# Mutating a minibinder against a PglD N-terminal domain-containing protein

The target was a PglD N-terminal domain-containing protein from Thomasclavelia, possibly a single domain of it. The site comprised one helix and several nearby loops.

Target sequence: MKKLLIIGAGGHGRCCFDIAKRMNLYDTIHFLDDNSNDNYVVGKINDLSKYKNDHDEVFIAIGNNQMRYQLTKKCKEMNLTVTALIDPMSFISPESIIEEGTVIFPFASVESKAVVKEGSIISSNVIIHHDTVIDKFSLIYGHCVIRPKTHIQSFETIGSSMVIDRKNIIEERG

Starting binder, 82 residues: MSDEDDEYEESNDAQDVFSELLVEDLEKDAAAGKLDEEMLEAARKFIALFEEFKKTKDPKEKRKIARQMNRVVKYIFKLARR

Backbone model:
Amino acid sequence: MKKLLIIGAGGHGRCCFDIAKRMNLYDTIHFLDDNSNDNYVVGKINDLSKYKNDHDEVFIAIGNNQMRYQLTKKCKEMNLTVTALIDPMSFISPESIIEEGTVIFPFASVESKAVVKEGSIISSNVIIHHDTVIDKFSLIYGHCVIRPKTHIQSFETIGSSMVIDRKNIIEERG
Amino acid sequence: MSDEDDEYEESNDAQDVFSELLVEDLEKDAAAGKLDEEMLEAARKFIALFEEFKKTKDPKEKRKIARQMNRVVKYIFKLARR
Repeated sequence: MKKLLIIGAGGHGRCCFDIAKRMNLYDTIHFLDDNSNDNYVVGKINDLSKYKNDHDEVFIAIGNNQMRYQLTKKCKEMNLTVTALIDPMSFISPESIIEEGTVIFPFASVESKAVVKEGSIISSNVIIHHDTVIDKFSLIYGHCVIRPKTHIQSFETIGSSMVIDRKNIIEERG
Repeated sequence: MSDEDDEYEESNDAQDVFSELLVEDLEKDAAAGKLDEEMLEAARKFIALFEEFKKTKDPKEKRKIARQMNRVVKYIFKLARR
């Protein structure tokens, strides 16, 4: 079984820890955090290089989308394996795609041909309907319904209990 | 209530690490000529705030600077998506 290093031991980090435990893929799960006294915290975030060789995978449990992006980029530049955490109580279509760095919380659903791109957070009881794209480093708070064929842009945050209709992605970079 | 406010009150070490990484990226892109004038202005503003953040000792004042920094970061990422 593998060893997991979770960056961030706040409330979100502890939820990710519980998900990782339920996945039953890890015999060791540790945190890096700067101000937590949790029993599983082994060091500070700035000490990542000190602990990287003792772990097989890393997960960035930081709620801020931009911070999560930058730390993910750092980990990849260090040749660390950034993993996805998918709660066993979630319902994931075999035709969907879940990219690395993403976490899927309990009771979330990801339907056929939906794509959840890198580093996104899909909170409890979120329904991602078929053919929807959740673009990179987005946060979908609990109880949201993302209707079919919707495209949520990167670095978006969708508040709790929203129903989101189809969007056209207008991201133009000359 | 937005969890966004709670995120901004996280560790000063996390803010420091994130900000160093962002400055490194902005400086590389500027040197490569990849930033338009609007992005260059935002990058300069962020770098100035980060220098002030690093020099500030009072945790309350550091948090005020960090909130300003994070607003600029959101703007930078919005510009990058254009």

All structures and outcomes here were computed and remain experimentally unverified. Each variant was built on the best design so far, called the parent. Mutations were all in the binder, and target residues are marked as such.

## 1. Position 12

We computed asparagine 12 to glutamate against the parent; the outcome was positive for predicted binding, and the mutation was kept. In helix 2, Asn12 had no steady contact, and Glu12 only grazed target Asp34 and Asn35. The gain may have come from a shift in pose, in which binder Glu10 and Ser11 gained hydrogen bonds to the target's Asn64 backbone and Asp33, respectively.

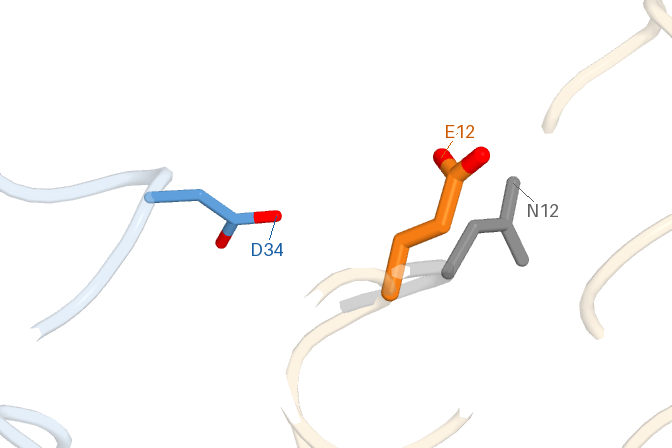
Asparagine 12 to glutamate near target Asp34, with the old side chain gray, the new one orange and the target blue. Each close-up shows one of several predicted models, with close polar atoms joined by dashes; only those that persist from model to model count as bonds in the text.

## 2. Position 10

Next came glutamate 10 to aspartate, which was predicted to hurt binding. Loop residue Glu10 had hydrogen-bonded to the backbone of target Gly63 and Asn64. Aspartate still lay against target Ile62 and Met67 but lost both bonds, probably because it was one carbon too short.

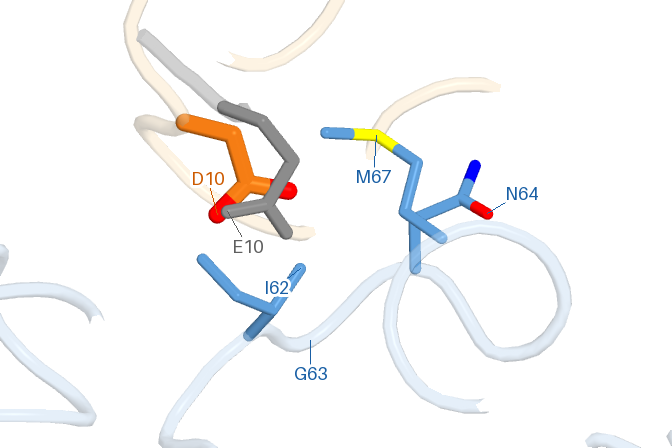
Glutamate 10 to aspartate with target Ile62, Gly63, Asn64 and Met67.

## 3. Position 11

The serine 11 to lysine variant was expected to bind far more weakly than the parent. From its loop, Ser11 had hydrogen-bonded to target Asp33 and Asp34. Lysine found no steady partner despite its complementary charge, and the pose shifted. A small hydroxyl apparently fitted where a long cation did not.

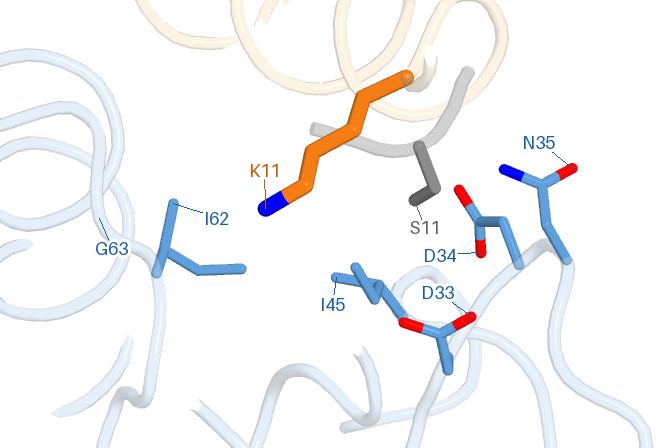
Serine 11 to lysine with target Asp33, Asp34 and their neighbors.

## 4. Position 18

Computed against the parent, phenylalanine 18 to histidine was negative for binding. Both rings rested on target Gln66, Met67 and Gln70 from helix 2. The smaller, more polar histidine was presumably a poorer partner for the methionine.

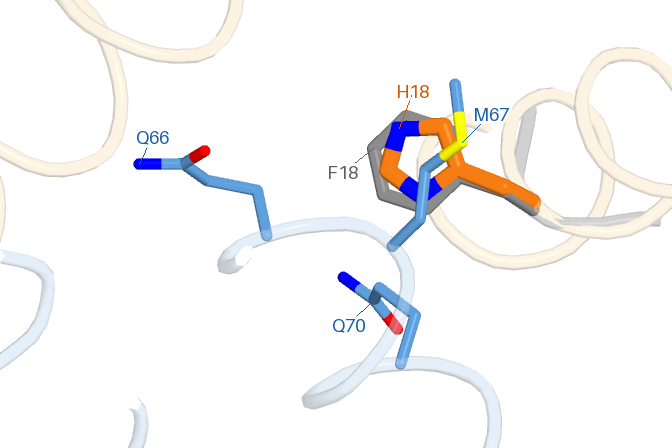
Phenylalanine 18 to histidine with target Gln66, Met67 and Gln70.

## 5. Position 13

We turned to aspartate 13 to arginine. It weakened predicted binding. Asp13, in helix 2, had nestled against target Asp34, Lys44 and Ile45 and hydrogen-bonded to the backbone of target Ile45 and Asn46. Arginine traded these for contact with target Gly10 and a salt bridge to target Asp33. Those backbone bonds seemed to outweigh the repulsion between neighboring aspartates.

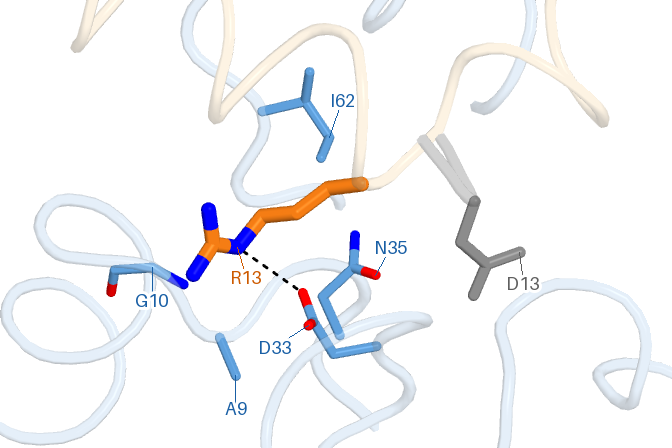
Aspartate 13 to arginine near target Gly10 and Asp33, with the old binder overlaid on the new pose.

## 6. Position 23

The valine 23 to isoleucine variant was expected to bind more strongly, and it became the parent. Neither side chain at this helix 2 position steadily touched the target, so contacts did not explain the gain. Isoleucine may have stabilized the binder itself.

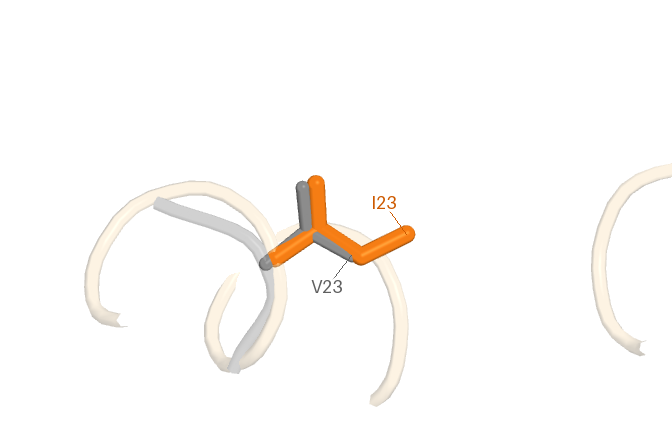
Valine 23 to isoleucine, with no target residue close enough to draw.

## 7. Position 20

For glutamate 20 to glutamine, the computed outcome was flat. Glu20, in helix 2, had no steady partner, and glutamine merely brushed target Asn46. The charge appeared to matter little, and the parent was retained.

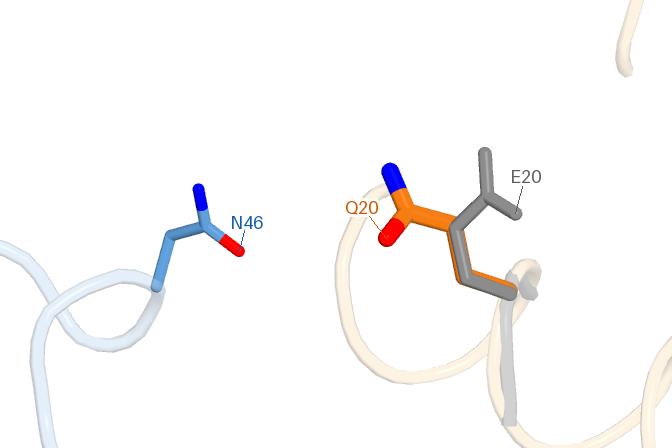
Glutamate 20 to glutamine near target Asn46.

## 8. Positions 11 and 81

Next were serine 11 to tyrosine and arginine 81 to histidine, which together hurt predicted binding. Tyr11 gave up serine's hydrogen bond to target Asp33 and leaned on target Met67 in a shifted pose. In helix 4, His81 settled against target Phe155, which arginine had only skimmed. The lost bond echoed variant 3, but neither mutation was isolated.

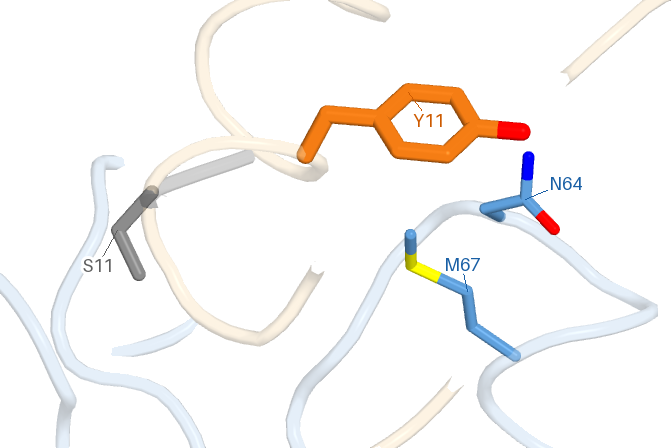
Serine 11 to tyrosine near target Asn64 and Met67, with the old binder overlaid on the new pose.

## 9. Position 74

The lysine 74 to threonine variant was expected to bind more weakly. Both residues made only faint contact with target Gln66, and binder Asn70 lost a hydrogen bond to target Asn64. The cause was unclear, though beta-branched threonine may have suited helix 4 less well.

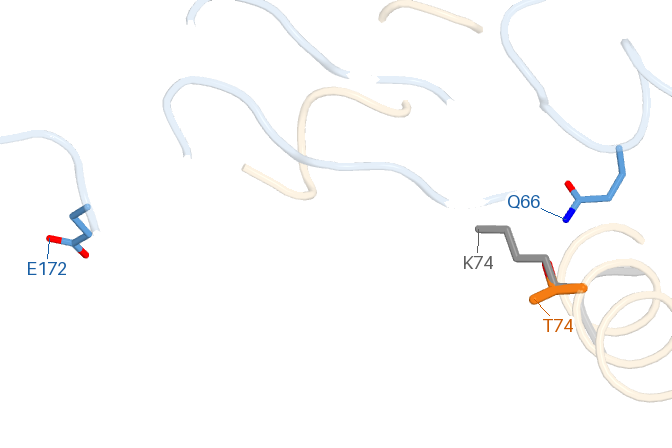
Lysine 74 to threonine with target Gln66 and Glu172.

## 10. Positions 2 and 73

We computed serine 2 to leucine with valine 73 to histidine; the outcome was strongly negative for predicted binding. Ser2, in the N-terminal tail, had only grazed target Arg173, whereas leucine lodged among target His12, Gly63, Ile121, Leu139 and Tyr141. His73, in helix 4, met target Gln66 as valine had. The added contacts did not explain the drop, and either mutation could have caused it.

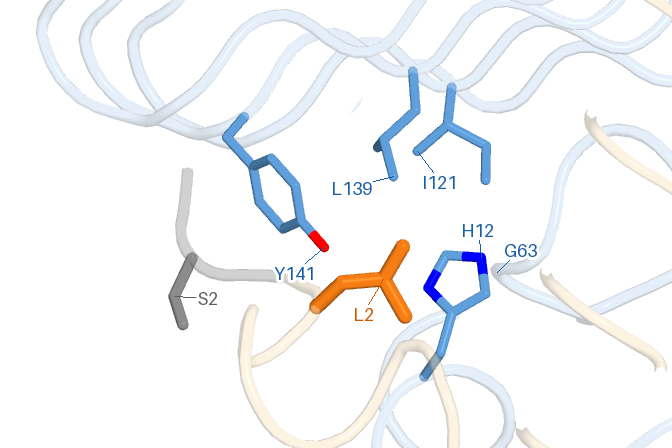
Serine 2 to leucine among target His12, Gly63, Ile121, Leu139 and Tyr141, with the old binder overlaid on the new pose.

## 11. Position 13

We then took up aspartate 13 to asparagine. It was predicted to hurt binding. Asparagine moved to target Asp33 and Asn35, abandoning the hydrogen bonds to the backbone of target Ile45 and Asn46. Since arginine had lost them too, that backbone probably preferred a carboxylate, a strong hydrogen-bond acceptor.

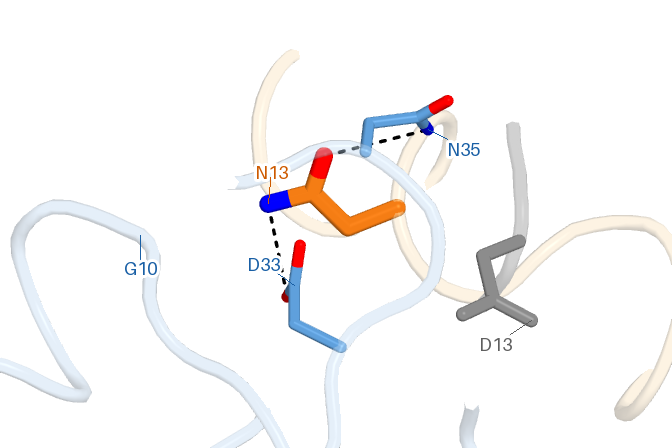
Aspartate 13 to asparagine near target Asp33 and Asn35, with the old binder overlaid on the new pose.

## 12. Position 2

The serine 2 to aspartate variant was expected to bind on par with the parent and was not kept. Serine's glancing contact with target Arg173 disappeared and nothing replaced it, suggesting it had contributed little.

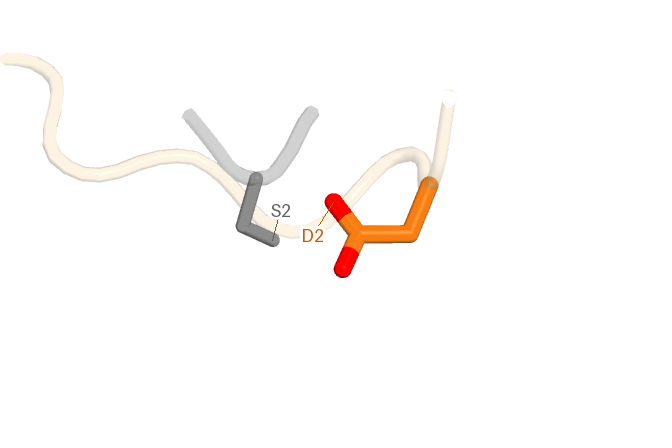
Serine 2 to aspartate, with the old binder overlaid on the new pose and no target residue close enough to draw.

## 13. Position 2

Computed against the parent, serine 2 to valine was flat for binding, so serine stayed. Valine exchanged a light touch on target Arg173 for one on target Thr157. This tail position seemed to tolerate small side chains, whether polar or not.

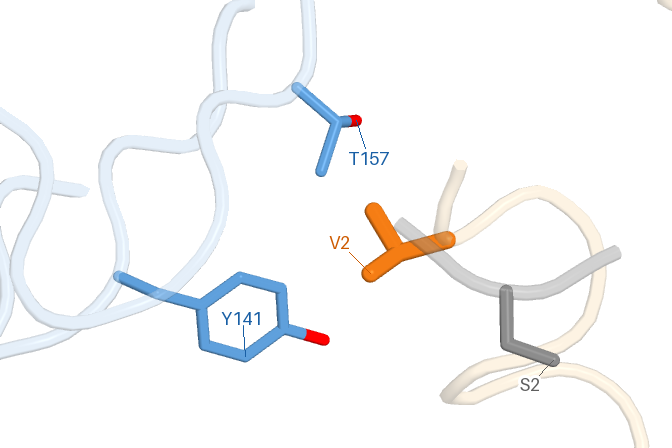
Serine 2 to valine near target Tyr141 and Thr157, with the old binder overlaid on the new pose.

## 14. Positions 1 and 73

Next came methionine 1 to leucine with valine 73 to alanine. The pair helped predicted binding, and both were carried forward. Leu1 lost methionine's faint contact with target Thr157, and Ala73 engaged target Gln66 less than valine had.

Meanwhile, binder Lys74 closed on target Gln66, binder Asp3 met target Tyr141, and binder Asp25 hydrogen-bonded to target Gln70. Small, helix-favoring alanine may have let helix 4 settle, but neither mutation could be credited alone.

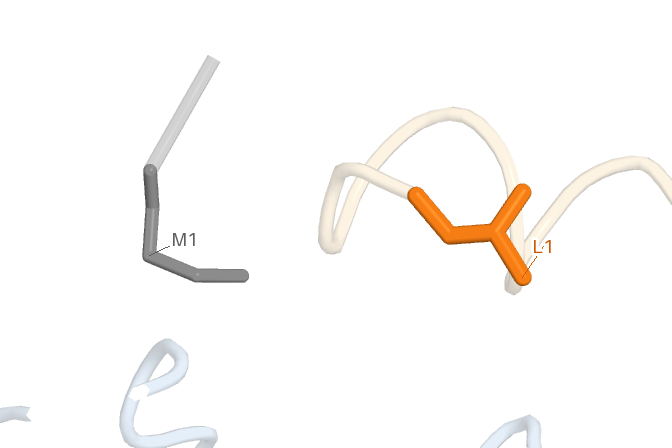
Methionine 1 to leucine, with the old binder overlaid on the new pose and no target residue close enough to draw.

## 15. Position 81

The arginine 81 to glutamine variant was expected to bind about as well as the parent, which was retained. Arginine had rested on target Phe155, while glutamine only skimmed it and target Ser154. This contact near the binder's C-terminus appeared dispensable.

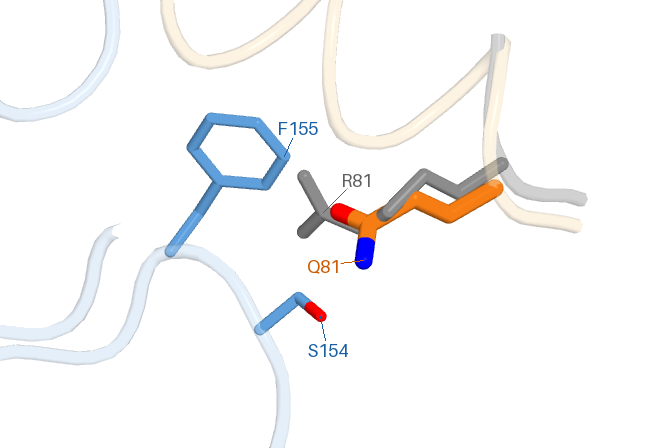
Arginine 81 to glutamine with target Ser154 and Phe155.

## 16. Position 21

For leucine 21 to glutamine, the computed outcome was strongly negative. Both residues reached from helix 2 to target Gln70 and Lys74. Although those partners are polar, leucine probably covered their hydrocarbon stems, where an amide would be costly to bury.

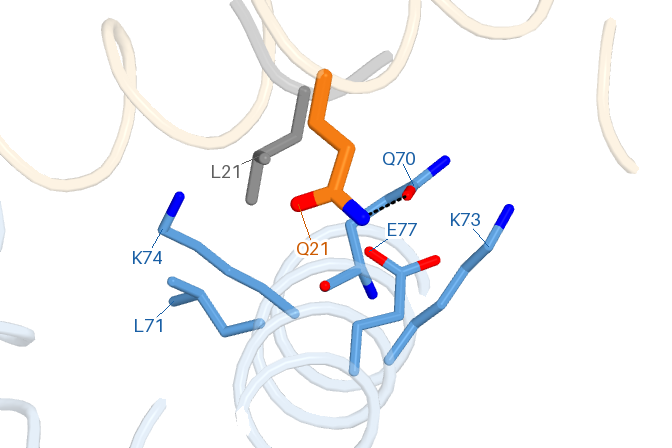
Leucine 21 to glutamine with target Gln70, Leu71, Lys73, Lys74 and Glu77.

## 17. Position 77

We turned to phenylalanine 77 to valine. It greatly weakened predicted binding. Phe77, in helix 4, had spanned target Gln66, Tyr69 and Phe155, but valine no longer reached Tyr69. A new salt bridge from binder Arg81 to target Glu156 apparently could not compensate for the missing ring.

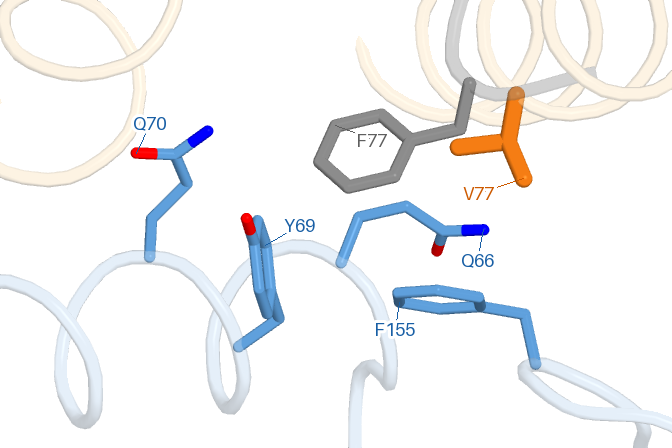
Phenylalanine 77 to valine with target Gln66, Tyr69, Gln70 and Phe155.

## What the target wants from a binder

The best design was variant 14, carrying methionine 1 to leucine, asparagine 12 to glutamate, valine 23 to isoleucine and valine 73 to alanine. Its modelled interface was confident, and it was predicted to bind far better than the start.

Final binder: LSDEDDEYEESEDAQDVFSELLIEDLEKDAAAGKLDEEMLEAARKFIALFEEFKKTKDPKEKRKIARQMNRVAKYIFKLARR

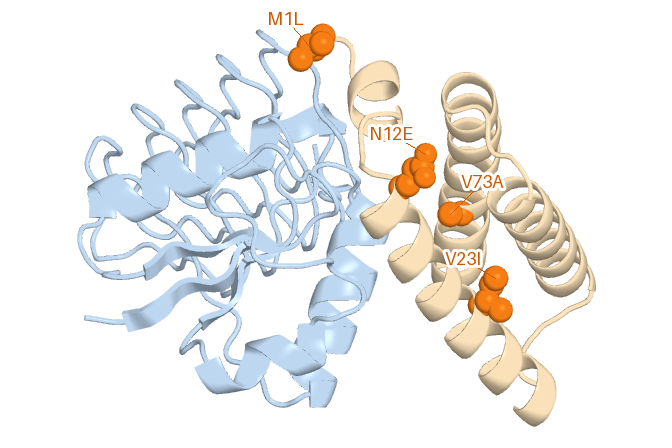
The final complex, with the target pale blue, the binder pale orange and the mutated side chains as orange spheres.

The predictions favored hydrophobic side chains along the target's helix: binder Phe18 on target Met67, binder Leu21 across target Gln70 and Lys74, and binder Phe77 against target Tyr69 and Phe155. At the target's loops, they favored precisely sized polar groups: binder Glu10 for the Gly63 and Asn64 backbone, binder Ser11 for Asp33, and binder Asp13 for the Ile45 and Asn46 backbone.

Binder positions 2, 20 and 81 tolerated modest changes, and the gains came from mutations with little direct contact. The predictions argued against shrinking the hydrophobic anchors or making them polar, shortening Glu10, removing the charge of Asp13, placing threonine at binder position 74, or putting cations at binder positions 11 and 13 simply because target aspartates lay nearby.